Interviewer: How does a small helical binder cover exposed methionines and other greasy side chains while satisfying the charges and backbone groups among them? That is the problem at this site on a DUF2769 domain-containing protein from Methanobacteriaceae.

The target sequence is: MNKEKFEIPYIKENIIRCLCPTCPVQENSTCAKEKMMNFQELLQSEDDPKPEDYPGMYCANGKAECEDIETEKNCLCNECMVYKEFGLENAKPDFLYCSDGKAMKK

The starting minibinder, 76 residues long, is: NEEEEEFLTFLNIMYMSIFPMVNDDDVDDDVIEKLILQFLSLMKNFKEFDNEHLKDVYLDRFEKLLRRIRKRKRSQ

Predicted structure:
């Protein structure tokens, strides 16, 4: 039986609430900064942005493509409105999705 | 706190919008500086901002953007 996922929609409503772009873990990532440079154009598109183009929503999509993140810094996931709304304190992992992968049911 | 959640969402949108402007030479530095100063003032004066940790995170991020713009103005 496949492990049941948390169903977190990858839609603009959740993307605008995601704290990953401001998270200390990604603050010094050149890779994440480059994605941020292009993201405003993507927000104005009629289509939803693709997960690979946004440096966030890792709880929904899996660990970050960017490898230059600093996982020893203070992760903001437990302060995030998306985290709280979807009950991710009950997930595995329950923190640091950018490094450990997307939220799954225990 | 619904008012705090709405304000945080607003700040997040503004940060994502301003970040490329600060890293792009095509935008008027004086306009960006004034905009950042307005958001810093809004954060400091928002009475319903109960989460001090997130308040400090956003203040730090906008202050870093401000320092970057001021540095760019000095080198021009």
């Amino acid at each position: 039986m496949n492990k049941e996922k948390f169903e977190i929609p990858y839609i603009k409503e959740n993307i605008i609430r995601c704290l990953c772009p401001t998270c200390p873990v990604q603050e010094n990532s050149t890779c994440a900064k480059e994605k941020m440079m292009n993201f405003q154009e993507l927000l104005q598109s009629e289509d939803d942005p693709k997960p690979e183009d946004y440096p966030g929503m890792y709880c929904a999509n899996g660990k970050a493509e960017c490898e230059d993140i600093e996982t020893e810094k203070n992760c903001l996931c437990n302060e995030c409105m998306v985290y709280k709304e979807f009950g991710l304190e009950n997930a595995k992992p329950d923190f640091l999705y950018c490094s450990d992968g997307k939220a799954m049911k225990k | 706190n619904e008012e705090e959640e709405e304000f945080l969402t607003f700040l997040n949108i503004m940060y994502m919008s301003i970040f490329p402007m600060v890293n792009d030479d095509d935008v008027d530095d004086d306009v960006i500086e004034k905009l950042i100063l307005q958001f810093l003032s809004l954060m400091k004066n928002f009475k319903e901002f109960d989460n001090e940790h997130l308040k400090d995170v956003y203040l730090d991020r906008f202050e870093k953007l401000l320092r970057r713009i001021r540095k760019r103005k000095r080198s021009q």

Designer: The binder meets that surface mainly with its first and third helices. Every structure and outcome here is computed from a model of the interface, and none is measured.

Interviewer: Start with binder Asn12 to Val, Pro20 to Ala and Arg61 to Lys.

Designer: Asn12 hydrogen-bonds to the target backbone at Ile16 and Cys18, Arg61 does so at Pro21 and Thr22, and Pro20 rests on target Met37. Predicted affinity is far lower, with no reliable placement of the binder. Valine cannot replace asparagine's hydrogen bonds, which may contribute.

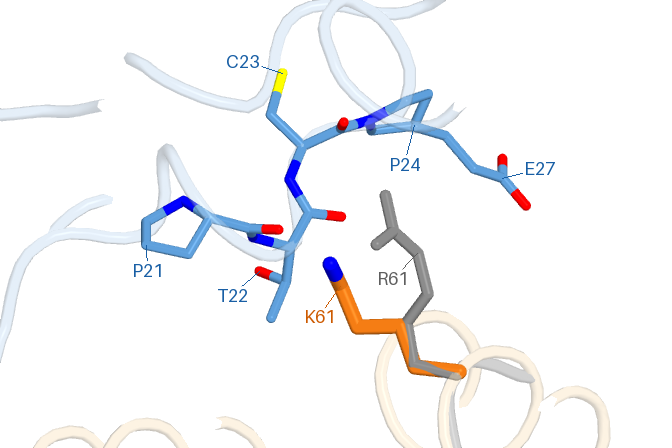
Arg61 to Lys is overlaid on the earlier pose, with the old side chain gray, the new one orange, and target residues including Pro21, Thr22 and Glu27 blue. Throughout, dashed lines are the polar contacts of just the one model drawn; some don't hold up in repeat predictions, and the text doesn't count them.

Interviewer: What about Ser17 to Asn, Pro20 to Phe and Arg68 to Lys?

Designer: Ser17 grazes target Gln40, Pro20 meets target Met37, and Arg68 sits near the target's similarly charged Lys33. Predicted affinity decreases. Phe20 contacts target Met36 and Gln40 instead, while Asn17 and Lys68 find no lasting partner. Binder Tyr15 and Met16 lose target Met36 and Phe39 respectively, so the new ring may disturb its neighbours.

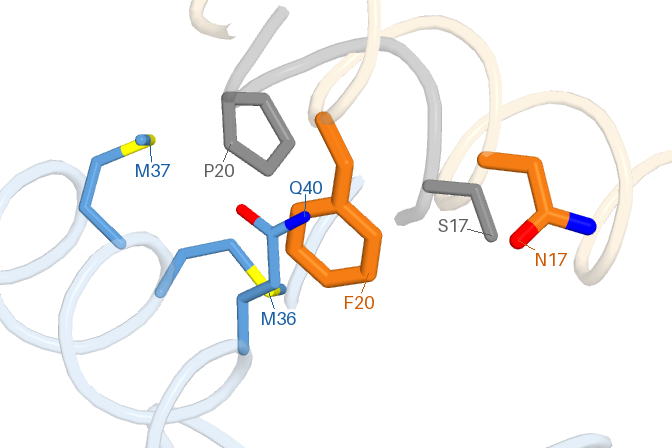
Pro20 to Phe and Ser17 to Asn appear with target Met36, Met37 and Gln40.

Interviewer: And Ile13 to Leu, Met16 to Trp and Phe19 to Met?

Designer: Ile13 touches target Ile16, Met16 reaches target Met36, Phe39 and Tyr54, and Phe19 covers target Lys33, Met36 and Met37. Predicted affinity drops sharply, and no clear pose emerges. Three packing residues change shape together, so none can be singled out.

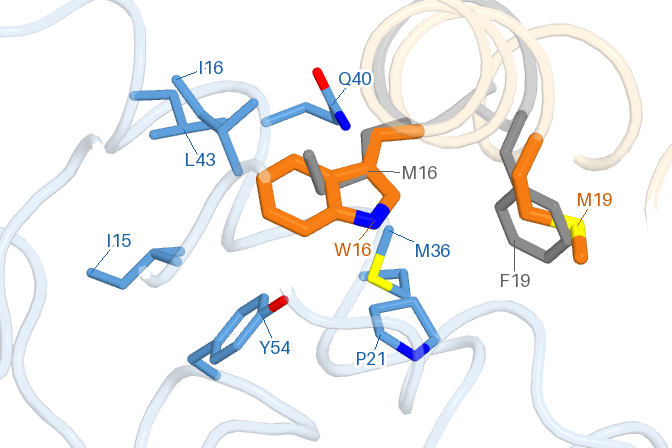
Met16 to Trp and Phe19 to Met are shown with target residues including Pro21, Met36 and Tyr54.

Interviewer: Take Val57 to Ile, Arg61 to Lys and Arg68 to Asn.

Designer: Val57 lies against target Leu76, Arg61 bonds to the target backbone, and Arg68 neighbours target Lys33. Predicted affinity is essentially unchanged, so the starting design stays. Ile57 adds target Pro24, Lys61 trades the backbone bonds for a salt bridge to target Glu27, and Asn68 makes no steady contact. Gains and losses may cancel.

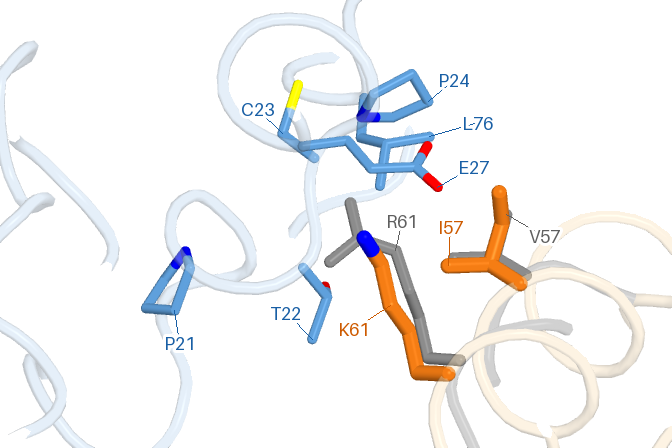
Arg61 to Lys and Val57 to Ile appear with target Thr22, Pro24, Glu27 and Leu76.

Interviewer: How do Asn51 to Asp, Leu54 to Tyr and Tyr58 to Leu fare?

Designer: Asn51 hydrogen-bonds to target Glu79, Leu54 touches target Leu19 and Glu79, and Tyr58 meets target Leu19 and Thr22. The variant has much lower predicted affinity and an uncertain pose. Aspartate may repel Glu79, and relocating the ring may spoil the fit around Leu19.

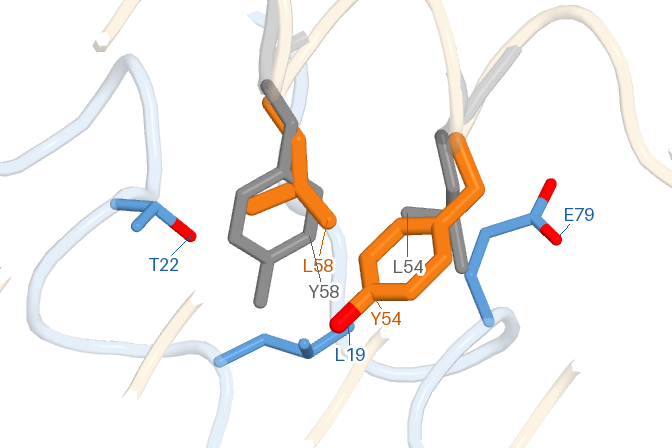
Leu54 to Tyr and Tyr58 to Leu are overlaid on the earlier pose beside target Leu19, Thr22 and Glu79.

Interviewer: Consider Asn12 to Arg, Tyr15 to Leu and Met16 to Phe.

Designer: Asn12 holds the target backbone, Tyr15 covers target Thr22 and Met36, and Met16 shares that methionine. Predicted affinity decreases greatly, leaving no dependable pose. Arginine is plausibly too long to reproduce asparagine's bonds, though the packing changes could also matter.

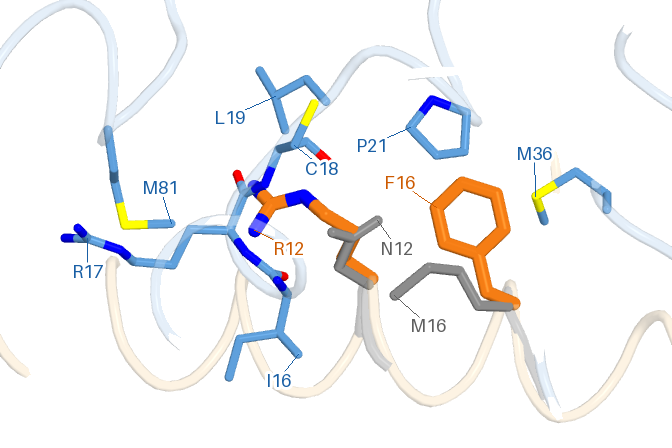
Met16 to Phe and Asn12 to Arg are placed on the earlier pose near target Ile16, Cys18 and Met36.

Interviewer: What happens with Glu3 to Leu, Asn51 to Ser and Arg61 to Ser?

Designer: Glu3 has no regular partner, Asn51 bonds to target Glu79, and Arg61 to target Pro21 and Thr22. Predicted affinity stays about level, and the variant is not kept. Leu3 remains unengaged, Ser51 preserves the bond, and Ser61 only brushes Thr22. Binder Leu54 and Tyr58 lose some packing while Met16 gains target Ile16. Arg61's backbone bonds seem dispensable.

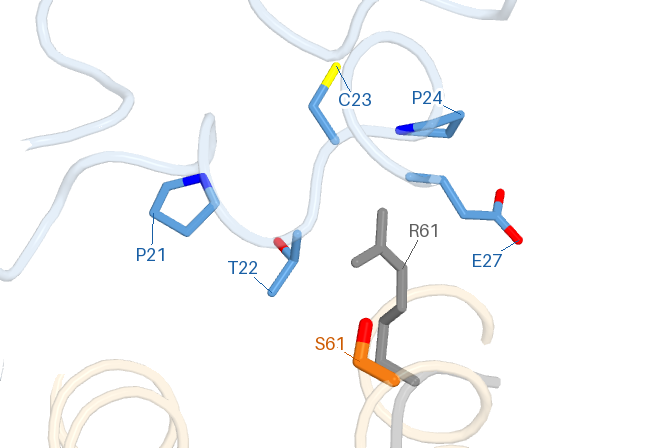
Arg61 to Ser is shown beside target Pro21, Thr22 and Glu27.

Interviewer: And Phe19 to Leu, Pro20 to Lys and Asn23 to Ala?

Designer: All three original residues touch target Met37. Predicted affinity is much lower, and the binder has no convincing placement. Shrinking two side chains and adding a charge probably makes a poorer cover for that methionine.

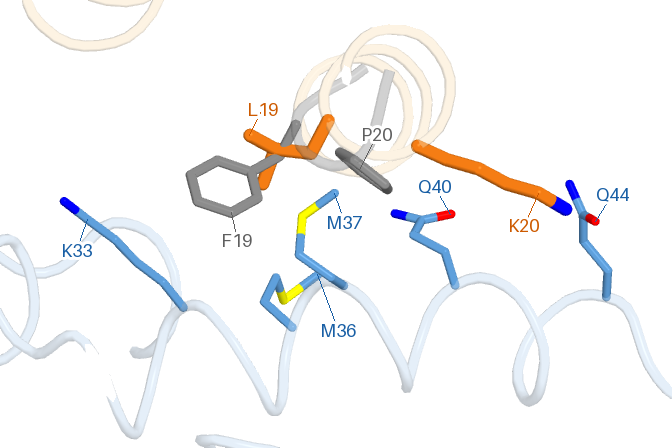
Pro20 to Lys and Phe19 to Leu appear with target Lys33, Met36, Met37 and Gln40.

Interviewer: What of Glu5 to Arg, Leu8 to Phe and Arg61 to Leu?

Designer: Glu5 rests on target Met81, which Leu8 just reaches, and Arg61 lies along target Thr22 and Glu27. A large decrease in predicted affinity follows. Without a trustworthy pose, the contacts cannot explain it.

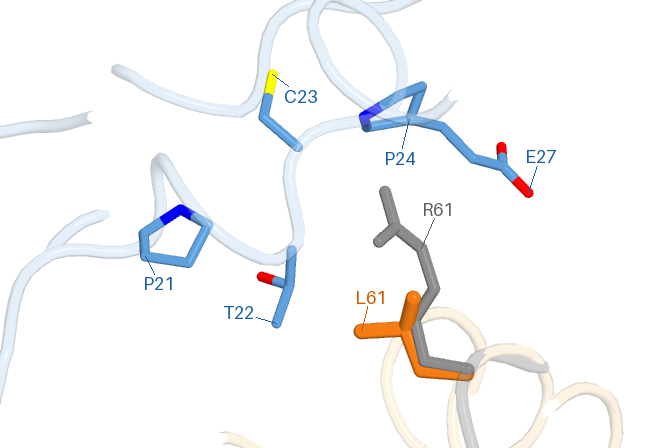
Arg61 to Leu is overlaid on the earlier pose near target Pro21, Thr22 and Glu27.

Interviewer: Take Leu8 to Ile, Thr9 to Ile and Tyr15 to Phe.

Designer: Leu8 skims target Met81, Thr9 touches target Ile16, and Tyr15 covers target Thr22 and Met36. Predicted affinity increases, making this the best design so far, and all three substitutions carry forward. Ile8 settles against Met81, Ile9 spans target Ile16, Arg17 and Met81, and Phe15 keeps the ring's contacts. Elsewhere, binder Lys64 gains packing against target Glu27, while His53 loses its hydrogen bond to target Glu79. Broader hydrophobic coverage is a likely reason, though no substitution is isolated.

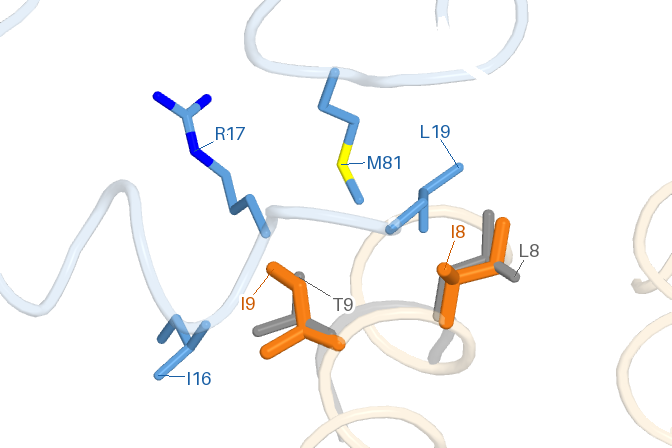
Thr9 to Ile and Leu8 to Ile appear with target Ile16, Arg17, Leu19 and Met81.

Interviewer: From there, what about Phe15 to Met, Tyr58 to Met and Asp60 to Asn?

Designer: Both rings touch target Thr22, Phe15 also meets target Met36, and Asp60 sits near the target's negative Glu27. Predicted affinity is lower. Met58 retains Thr22, Met15 hardly reaches it, and Asn60 has no steady partner. Binder Leu54 also loses target Leu76 and Glu79. Lost packing apparently outweighs any relief of repulsion.

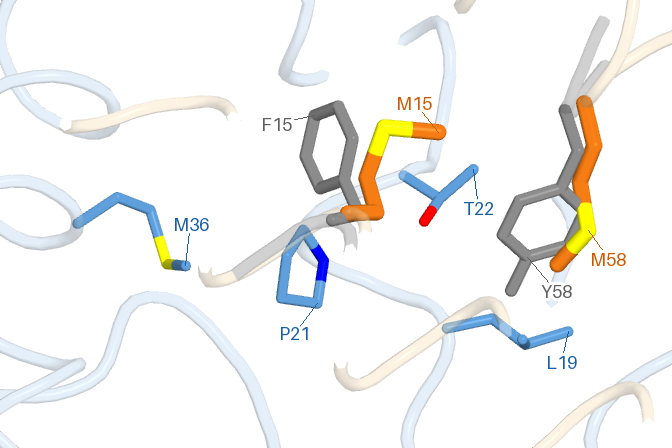
Phe15 to Met and Tyr58 to Met are shown with target Leu19, Pro21, Thr22 and Met36.

Interviewer: And Phe15 to Asp, Asp24 to Pro and Val57 to Asn?

Designer: Phe15 covers target Thr22 and Met36, Val57 meets target Leu76, and Asp24, in a loop, has no stable contact. Predicted affinity decreases steeply. Asp15 keeps only Thr22, Asn57 shifts to target Pro24, and the new proline stays unengaged. Binder Met16 gains a backbone hydrogen bond with target Gln40, but packing is lost at target Met36, Met37 and Phe39. Polar replacements probably suit these greasy patches poorly.

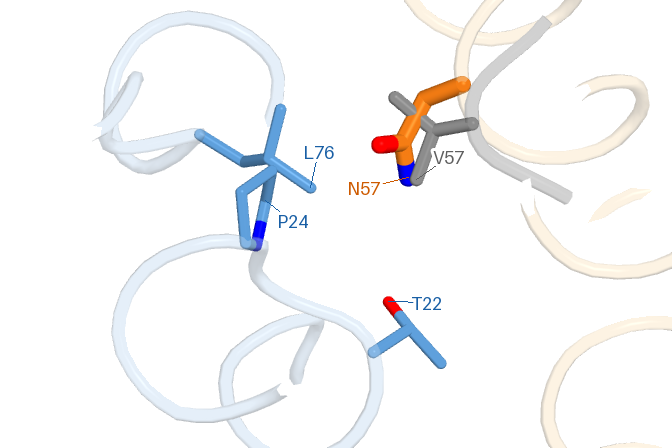
Val57 to Asn appears with target Thr22, Pro24 and Leu76.

Interviewer: Consider Met16 to Gly, Phe19 to Leu and Asn51 to Thr.

Designer: In this design Met16 touches target Phe39 and Leu43, Phe19 spans target Lys33, Met36 and Met37, and Asn51 bonds to target Glu79. Predicted affinity is far lower, with the pose unresolved. Glycine removes a packing side chain and may also loosen the helix.

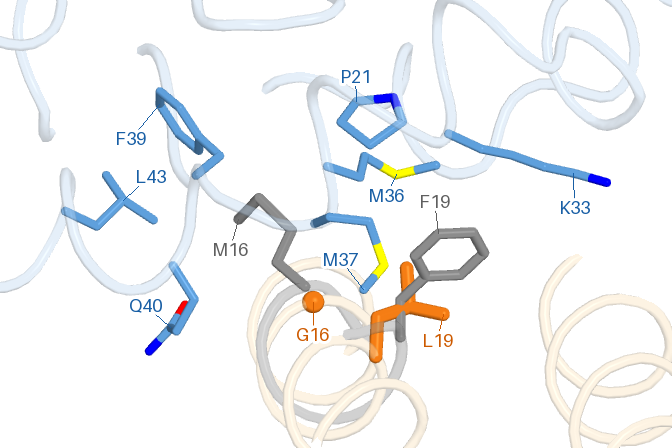
Met16 to Gly and Phe19 to Leu are placed on the earlier pose near target Met36, Met37, Phe39 and Leu43.

Interviewer: How about Phe15 to Tyr, Phe19 to Ser and Asn23 to Asp?

Designer: The two rings share target Met36, while Phe19 and Asn23 share target Met37. This combination lowers predicted affinity. Tyr15 touches only target Thr22, Ser19 loses steady contact, and Asp23 retains Met37. Serine is probably too small to cover the surface that the ring does.

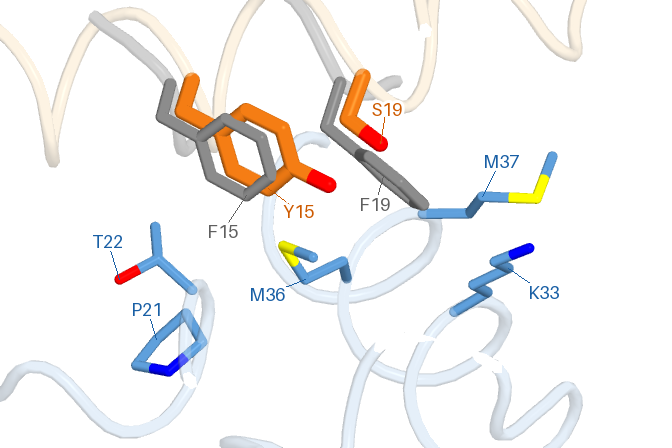
Phe15 to Tyr and Phe19 to Ser appear with target Thr22, Lys33, Met36 and Met37.

Interviewer: What follows from Asn12 to Thr, Tyr58 to Arg and Arg61 to Gln?

Designer: Asn12 bonds to the backbone of target Ile16 and Cys18, and the other two contact target Thr22. Predicted affinity falls a long way, and no pose is credible. Threonine may be too short for asparagine's bonds, and losing the ring could add to the cost.

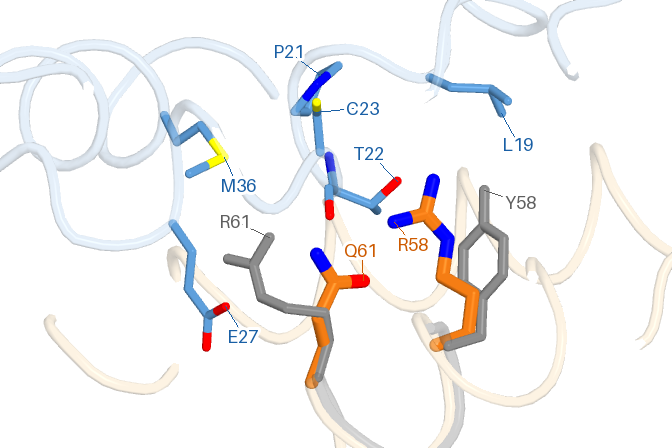
Arg61 to Gln and Tyr58 to Arg are overlaid on the earlier pose beside target Leu19, Thr22 and Glu27.

Interviewer: And Met16 to Trp, Phe19 to Tyr and His53 to Arg?

Designer: Met16 meets target Phe39 and Leu43, Phe19 covers target Lys33, Met36 and Met37, and His53 rests against target Leu76 and Glu79. Predicted affinity is higher, and this becomes the best design so far. Trp16 lies against target Pro21, Met36 and Phe39 and hydrogen-bonds to Thr22. Tyr19 keeps Lys33 and Met37. Arg53 forms a salt bridge with Glu79 and hydrogen-bonds to the target's Asn78 and Cys75 backbone. These gains plausibly outweigh binder Phe15 losing Thr22 and Asn23 losing Met37. Trp16 also occurs in the much poorer variant with binder Leu13 and Met19, so the accompanying substitutions evidently matter.

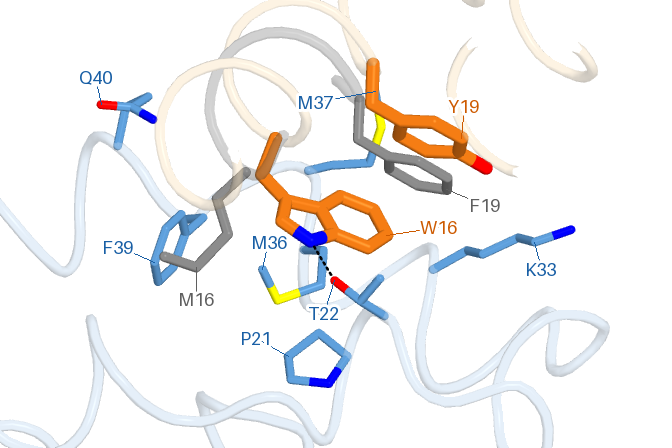
Met16 to Trp and Phe19 to Tyr are shown with target Pro21, Thr22, Met36, Met37 and Phe39.

Interviewer: With those three carried forward, what about Ile13 to Val, Asn51 to Trp and Leu54 to Lys?

Designer: Ile13 touches target Ile16, Asn51 bonds to target Glu79, and Leu54 sits among target Leu19, Leu76 and Glu79. Predicted affinity decreases sharply, with no reliable pose. A charge between the leucines may be costly, and tryptophan may crowd the binder's loop.

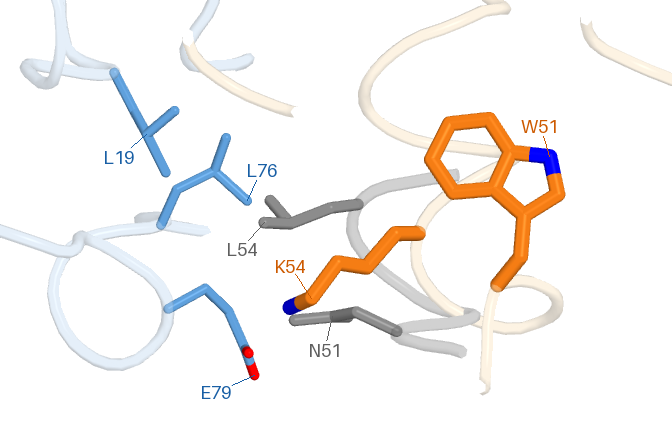
Leu54 to Lys and Asn51 to Trp are placed on the earlier pose near target Leu19, Leu76 and Glu79.

Interviewer: Take Glu5 to Leu, Ser17 to Leu and Tyr58 to Asp.

Designer: Glu5 meets target Met81, Ser17 now hydrogen-bonds to target Gln40, and Tyr58 covers target Thr22. The result is far lower predicted affinity and an uncertain placement. Losing serine's hydroxyl or replacing a ring with a short acid could each contribute.

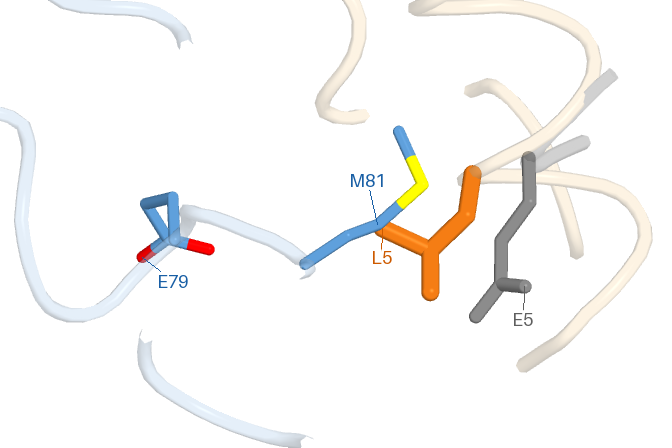
Glu5 to Leu is overlaid on the earlier pose beside target Glu79 and Met81.

Interviewer: How do Asn12 to His, Ser17 to Asn and Pro20 to Asn fare?

Designer: Asn12 bonds to the target backbone, Ser17 to target Gln40, and Pro20 touches target Met37. Predicted affinity is much lower. Asn17 keeps the Gln40 bond and Asn20 adds one to Met37's backbone, although binder Tyr19 loses that methionine. His12 merely rests on target Pro21, so the missing backbone bonds are a likely cause.

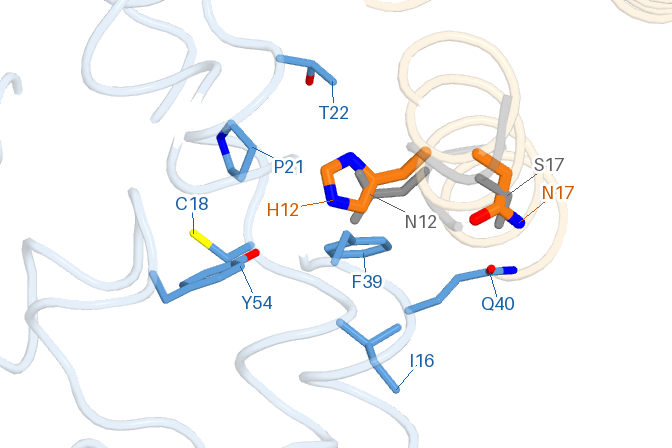
Asn12 to His and Ser17 to Asn appear with target Ile16, Cys18, Pro21 and Gln40.

Interviewer: Which design is best overall?

Designer: The one combining Leu8 to Ile, Thr9 to Ile, Tyr15 to Phe, Met16 to Trp, Phe19 to Tyr and His53 to Arg. Its predicted affinity is far higher than the starting design's, and its interface is modelled with confidence.

Its sequence is: NEEEEEFIIFLNIMFWSIYPMVNDDDVDDDVIEKLILQFLSLMKNFKEFDNERLKDVYLDRFEKLLRRIRKRKRSQ

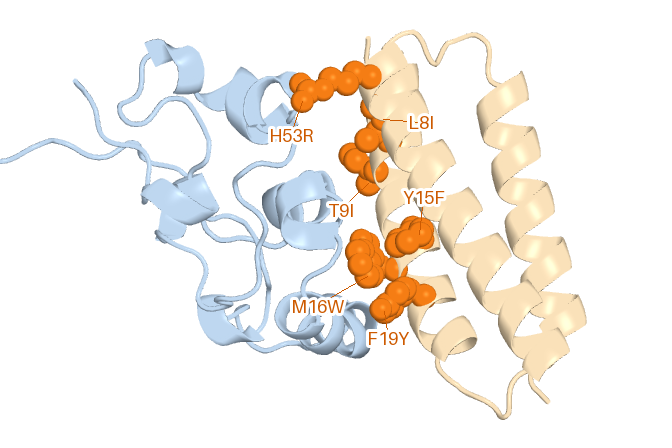
The final complex shows the target in pale blue and the binder in pale orange, with side chains that differ from the start as orange spheres.

Interviewer: So what does this target want from a binder?

Designer: On the first helix, the predictions favor isoleucines at 8 and 9 against target Met81, with aromatic rings at 15, 16 and 19 near the patch around target Met36 and Met37. They favor keeping Asn12 for the target backbone at Ile16 and Cys18, and compact Pro20 against Met37. Every variant replacing either has lower predicted affinity, though substitutions always come in groups, so individual roles remain inferences.

On the third helix, they favor Arg53 beside target Glu79, supported by a small hydrogen-bonding residue at loop position 51. Hydrophobic residues at 54 and 57 suit target Leu76, and Tyr58 suits target Thr22. Position 61 looks more tolerant, accepting lysine or serine in some combinations.

They disfavor charges at binder positions 15, 54 and 58, and tiny side chains at 16 and 19. The preferred pattern is close hydrophobic coverage, with polar groups placed where the target offers them a partner.